The target was an exonuclease domain-containing protein from the Terrabacteria group.

Target sequence: MEKQTFIALDFKTANYKRTSICSVGMVKIVDNELMESFYTLVNPNDYFSQNNIRVHGIRPKDVFNAPTFDVVFPHMLDFIDGHPVVCHNAAFDMGVLHQSIKALNLKTPDITYFCSVQLARKTLQMPRYGLSHVMKFFNLDFNGHHNALADAKTCAMITYRLLRHYPSLDEVLLIYGESLQDKDY

Starting minibinder sequence: MRVTIFFAKSQDLFVAYISKDGPITFEVLNKKELDDYLRRANDPEKLKKEMEENGEKFILELD

In silico complex, binder last:
Amino acid sequence: MEKQTFIALDFKTANYKRTSICSVGMVKIVDNELMESFYTLVNPNDYFSQNNIRVHGIRPKDVFNAPTFDVVFPHMLDFIDGHPVVCHNAAFDMGVLHQSIKALNLKTPDITYFCSVQLARKTLQMPRYGLSHVMKFFNLDFNGHHNALADAKTCAMITYRLLRHYPSLDEVLLIYGESLQDKDY
Amino acid sequence: MRVTIFFAKSQDLFVAYISKDGPITFEVLNKKELDDYLRRANDPEKLKKEMEENGEKFILELD
Repeated sequence: MEKQTFIALDFKTANYKRTSICSVGMVKIVDNELMESFYTLVNPNDYFSQNNIRVHGIRPKDVFNAPTFDVVFPHMLDFIDGHPVVCHNAAFDMGVLHQSIKALNLKTPDITYFCSVQLARKTLQMPRYGLSHVMKFFNLDFNGHHNALADAKTCAMITYRLLRHYPSLDEVLLIYGESLQDKDY
Repeated sequence: MRVTIFFAKSQDLFVAYISKDGPITFEVLNKKELDDYLRRANDPEKLKKEMEENGEKFILELD
């Protein structure tokens, strides 16, 4: 039996610009177990809006001595290791990733991804599908977390529960999978 | 725990990539922190120069 591996990914941004990454969180799930995690602050070299600070708590002083995205990105690719990526609202996070790669004149990698919001909407009957609502549906207690790693962990936990409604991860990717290279952002 | 130290040319500074135990993460190093790591090398001054000029990495396996 082949192992099913996926990466849950979450970005936080300093402002409205898709290039303003200020933190990255990832978790690697292998056969429904969290095997590794990845978390870093990122220096966006950009201003922080009050609305964004209110949501994630990251301030300019917190990232002053953080690596820039060009330093972080190759290590993200090594962590992903060609496995499919899931985000809770993937249009946002993949847009952030794609625009940040292009802003740095880096090569766009071949990443297959899917969206846990879309998967939840297609799998469950709920009035809302935000991270906190799906968490409550599965009776998951994930209090007080507003950082990228915590949100990536929650996304992974939700995705694991949703995948039980399908024969395999490969079927989910066949139906719902998208390619970072094939999208206009 | 593995600590991989490298020079980030774009920022003109040294970074520790920390792996194996706990979440993979990065720490930008100040002078004291860098010197503390580099004293474990046979020739810290030569190593630092190789890291800055040629992209050499310094890998430590720590408990």

All structures here were predicted by computation, and each outcome was judged from the modelled interface rather than measured.

## Step 1: Proline 23 to leucine

Proline 23, in the binder's third strand, was changed to leucine. The proline had rested against target Ser37 and Leu149. The result was a large predicted gain, and the variant became the parent.

Leu23 kept the contact with Ser37 but not Leu149. Binder Gly22 formed a backbone hydrogen bond with target Ser37, and binder Ala8 met target Val71. Meanwhile, binder Thr25 lost its hydrogen bond to the target's Tyr39 backbone, and binder Phe26 left target Val72. Proline restricts the backbone and lacks an amide hydrogen, so removing it probably let the binder and target strands pair further.

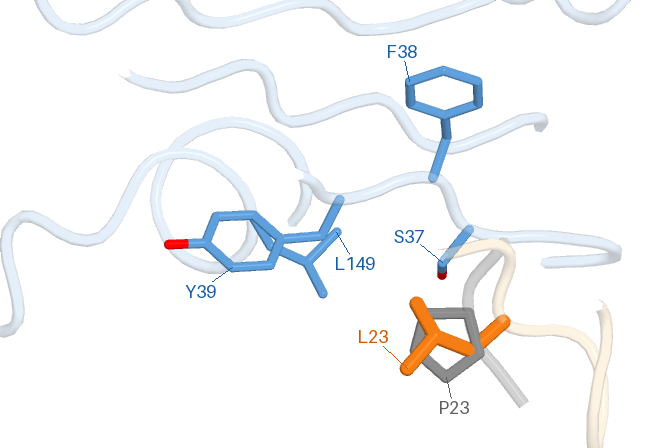
Proline 23 to leucine, with the old side chain in gray, the new one in orange and target Ser37, Phe38, Tyr39 and Leu149 in blue. Here and below, any dashes link polar atoms that lie close in one sampled model; the discussion ignores those that don't recur across predictions.

## Step 2: Isoleucine 24 to threonine

Next along the binder strand, isoleucine 24 was changed to threonine. Its backbone had paired with target Ser37 and Tyr39, and its side chain had lain against Phe38 and Phe79. A predicted loss followed, so the parent stayed.

Thr24 preserved the pairing and the Phe38 contact but no longer reached Phe79. The smaller, more polar side chain was probably a poorer match for this aromatic patch.

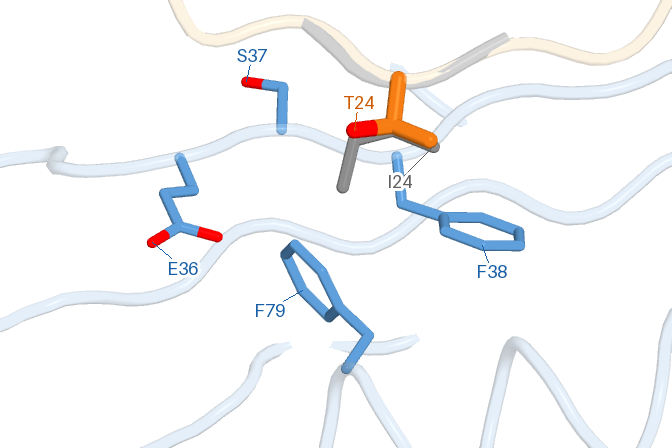
Isoleucine 24 to threonine, beside target Glu36, Ser37, Phe38 and Phe79.

## Step 3: Leucine 13 to lysine

Leucine 13, in the binder's second strand, had no steady contact with the target. Changing it to lysine brought a predicted gain, and Lys13 was carried forward.

The lysine only grazed target Asn65, too little to explain the result. A charged side chain may simply have suited this peripheral position better than a hydrophobic one.

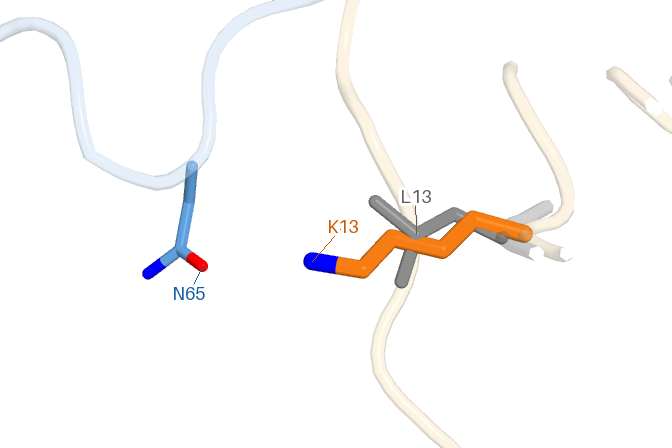
Leucine 13 to lysine, near target Asn65.

## Step 4: Leucine 23 to valine

Binder leucine 23, which in the current parent touched both Ser37 and Phe38 of the target, was changed to valine. This step ended in a predicted loss, and leucine was retained.

Val23 contacted Ser37 alone. Valine generally suits strands, but here it seemed too short to reach Phe38.

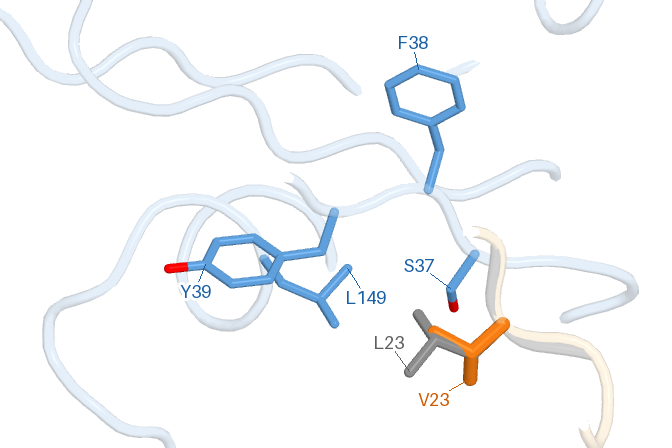
Leucine 23 to valine, with target Ser37, Phe38, Tyr39 and Leu149.

## Step 5: Glutamine 11 to lysine

Glutamine 11, in a binder loop, was changed to lysine. It had hydrogen-bonded to the backbone of target Ala66 and Thr68 and to the Thr68 side chain, while nestling against Pro67, Thr68 and Val71. The predicted loss was large, and the change was dropped.

Lys11 still touched Thr68 and formed a salt bridge with target Asp70, but the glutamine's hydrogen bonds were gone. An amide can both donate and accept hydrogen bonds, and the new charge pair apparently could not replace that close fit to the target loop.

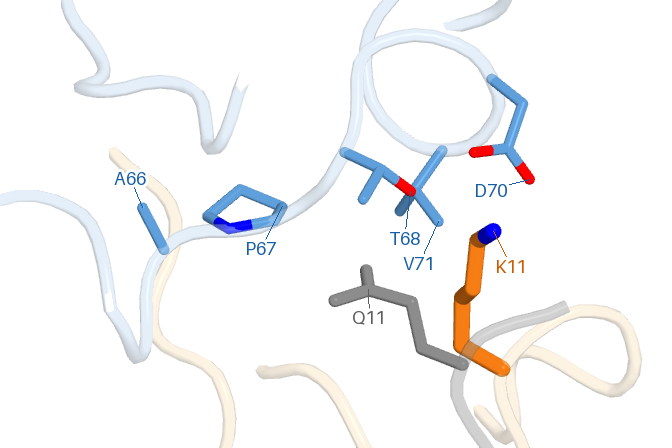
Glutamine 11 to lysine, among target Ala66, Pro67, Thr68, Asp70 and Val71.

## Step 6: Leucine 23 to arginine

Binder leucine 23, lying against target Ser37 and Phe38, was changed to arginine. The variant showed a predicted loss and was set aside.

Arg23 made only marginal contact with Ser37 and none with Phe38. Length alone was evidently not enough, perhaps because a flexible, charged side chain favored solvent over the target strand.

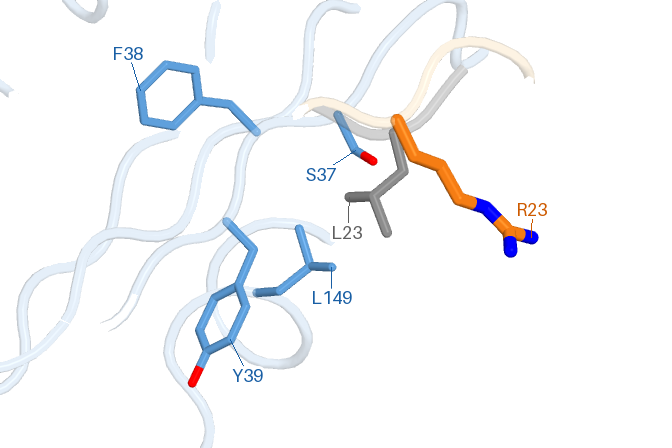
Leucine 23 to arginine, alongside target Ser37, Phe38, Tyr39 and Leu149.

## Step 7: Glutamine 11 to tryptophan

Binder glutamine 11, with its hydrogen bonds to target Ala66 and Thr68, was changed to tryptophan. A large predicted loss left the parent in place.

Trp11 lay against target Asn65, Ala66 and Pro67 without hydrogen bonding to them. Together with the lysine result, this suggested that the site depended on glutamine's polar geometry, for which neither charge nor a broad ring compensated.

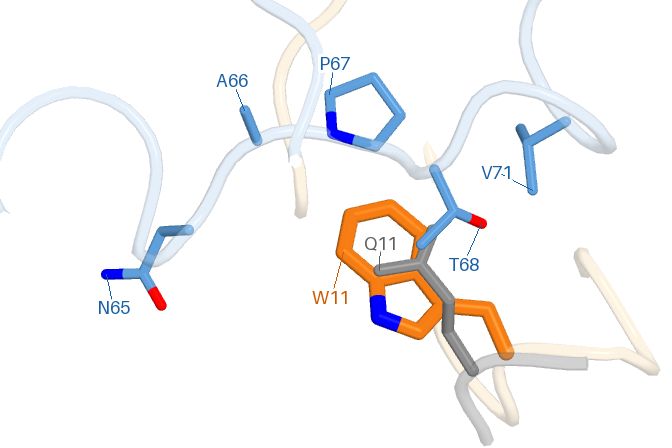
Glutamine 11 to tryptophan, with target Asn65, Ala66, Pro67, Thr68 and Val71.

## Step 8: Phenylalanine 6 to isoleucine

In the binder's first strand, phenylalanine 6 was changed to isoleucine. Its ring had leaned on Val71 and His75 in a target helix. The outcome was a predicted loss, and Phe6 stayed.

Ile6 merely brushed those residues, although binder Phe26 picked up contact with target Val72. Isoleucine kept the position hydrophobic but probably lacked the ring's reach and flat surface.

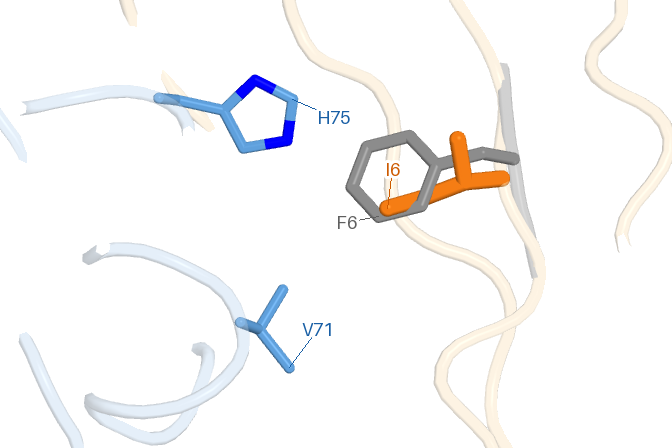
Phenylalanine 6 to isoleucine, opposite target Val71 and His75.

## Step 9: Asparagine 54 to glycine

Asparagine 54, in the binder's second helix, had no lasting target contact and was changed to glycine. The prediction was essentially unchanged, so the parent kept Asn54.

Gly54 made no steady contact either. Glycine can destabilize a helix, but any such cost did not show, plausibly because the position lay away from the interface.

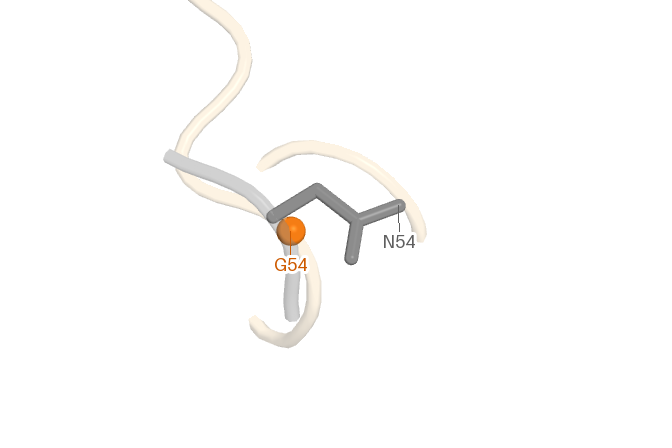
Asparagine 54 to glycine, with no target residue near enough to be drawn.

## Step 10: Phenylalanine 6 to alanine

Binder phenylalanine 6 was changed to alanine, removing the ring that met target Val71 and His75. This produced a predicted loss and was not carried forward.

Ala6 had no steady hold on the target. Binder Phe26 again gained contact with target Val72, without making up the difference. Both replacements at position 6 pointed to a need for a side chain large enough to span the gap to the helix.

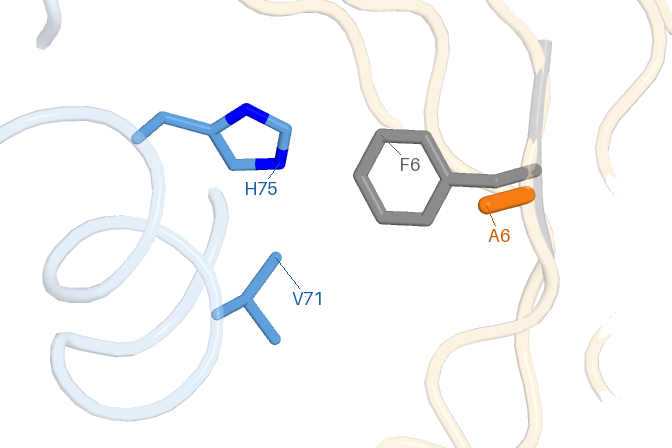
Phenylalanine 6 to alanine, with target Val71 and His75.

## Step 11: Tyrosine 17 to lysine

Tyrosine 17, in the binder's second strand, had rested against target His75 and was changed to lysine. A predicted gain made this variant the new parent.

Lys17 stayed against His75 and also hydrogen-bonded to it, while binder Phe26 lost contact with target Pro67. The likely advantage was that lysine's flexible carbon chain preserved the packing while placing its amine within reach of a histidine ring nitrogen.

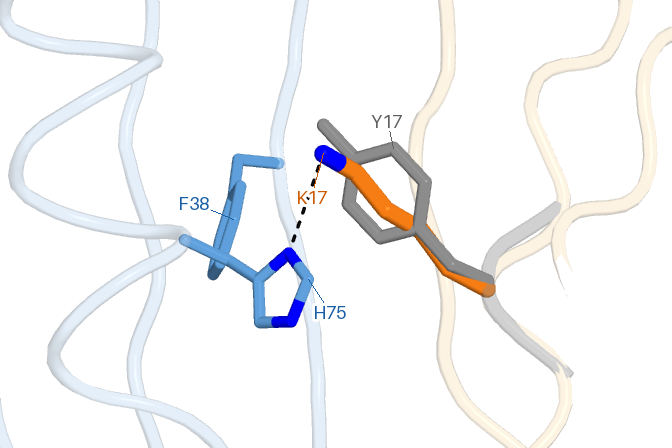
Tyrosine 17 to lysine, near target Phe38 and His75.

## Step 12: Phenylalanine 26 to tyrosine

Phenylalanine 26, in the binder's third strand, was changed to tyrosine. Its ring had sat against target Phe38, Thr40 and His75. Adding the hydroxyl led to a predicted loss, and the parent was kept.

Tyr26 held those contacts and formed a hydrogen bond to His75, but binder Lys17 lost both its bond and its packing there. The hydroxyl appeared to compete for the same histidine, so the new bond came at a neighbor's expense.

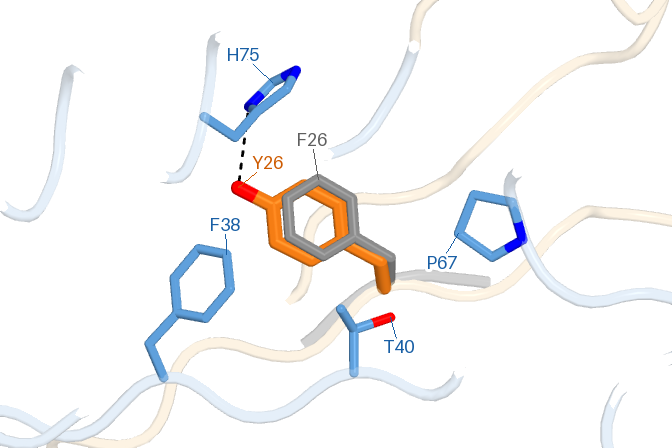
Phenylalanine 26 to tyrosine, among target Phe38, Thr40, Pro67 and His75.

## Step 13: Leucine 23 to histidine

Binder leucine 23, still in contact with target Ser37 and Phe38, was changed to histidine. The variant was predicted to be about level with the parent, which kept its leucine.

His23 lay against Ser37 and hydrogen-bonded to it, but missed Phe38. The bond may have offset the lost packing, a compensation that neither valine nor arginine had offered.

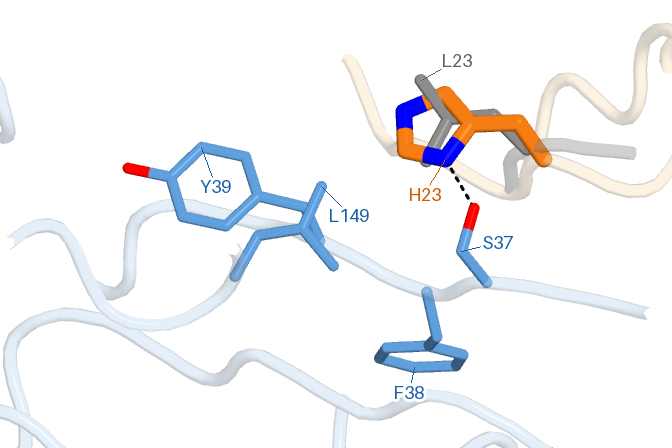
Leucine 23 to histidine, beside target Ser37, Phe38, Tyr39 and Leu149.

## Step 14: Serine 10 to tryptophan

Serine 10, a binder loop residue hydrogen-bonded to target Asp70, was changed to tryptophan. The change registered as a predicted loss, so Ser10 remained.

Trp10 only skimmed Asp70, though binder Val15 gained contact with target Val71. A small hydroxyl is a good partner for a carboxylate, and the bulky ring probably could not position a donor in the same way.

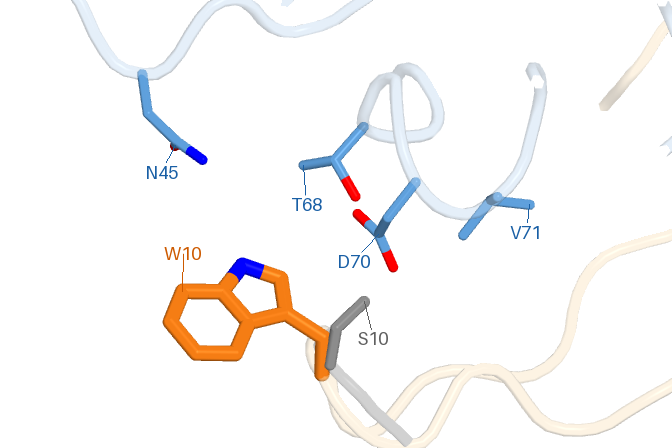
Serine 10 to tryptophan, with target Asn45, Thr68, Asp70 and Val71.

## Step 15: Phenylalanine 26 to arginine

Binder phenylalanine 26, seated against target Phe38, Thr40 and His75, was changed to arginine. The predicted loss was large, and the parent stood.

The variant could not be placed reliably on the target, so its contacts were unknown. Putting a charge where a nonpolar ring had bridged the target's strand and helix may have disrupted the center of the interface.

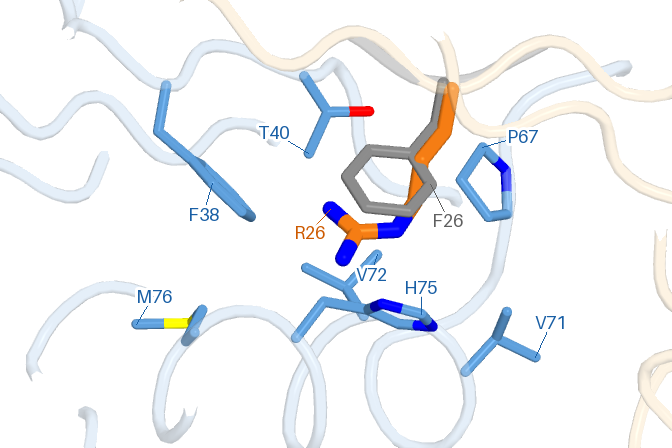
Phenylalanine 26 to arginine, with the variant overlaid on the parent's pose beside target Phe38, Thr40, Pro67, Val71, Val72, His75 and Met76.

## The best design

The best design was the parent from step 11, carrying proline 23 to leucine, leucine 13 to lysine and tyrosine 17 to lysine. It showed a large predicted gain over the start, and its interface was modelled with confidence.

Final sequence: MRVTIFFAKSQDKFVAKISKDGLITFEVLNKKELDDYLRRANDPEKLKKEMEENGEKFILELD

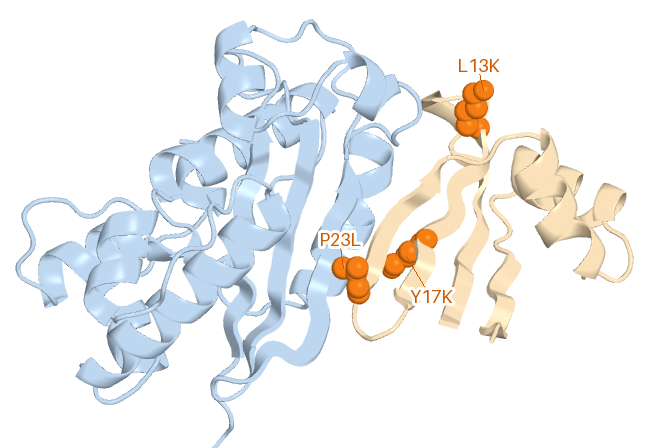
The whole final complex, with the target in pale blue, the binder in pale orange and the side chains that differ from the start as orange spheres.

## What the predictions favored

The predictions favored a binder whose backbone paired with the target strand at Ser37 and Tyr39, here through Gly22 and Ile24. Binder position 23 did best with leucine or histidine, and position 24 with a hydrophobic side chain reaching target Phe38 and Phe79. Phenylalanine was preferred at binder position 6, against target Val71 and His75, and at position 26, against target Phe38, Thr40 and His75. Binder Ala8 and Val28 added packing but were never varied.

Around this core, the favored polar contacts were specific: binder Ser10 to target Asp70, binder Gln11 to target Ala66 and Thr68, and binder Lys17 to target His75. Lysine was also preferred to leucine at the binder's peripheral position 13.

The predictions argued most strongly against proline at binder position 23, lysine or tryptophan at 11, and arginine at 26. They also disfavored smaller side chains at 6 and 24, valine or arginine at 23, tryptophan at 10, and tyrosine at 26 alongside Lys17. A new salt bridge or hydrogen bond was no assurance of a predicted gain when it displaced contacts already in place.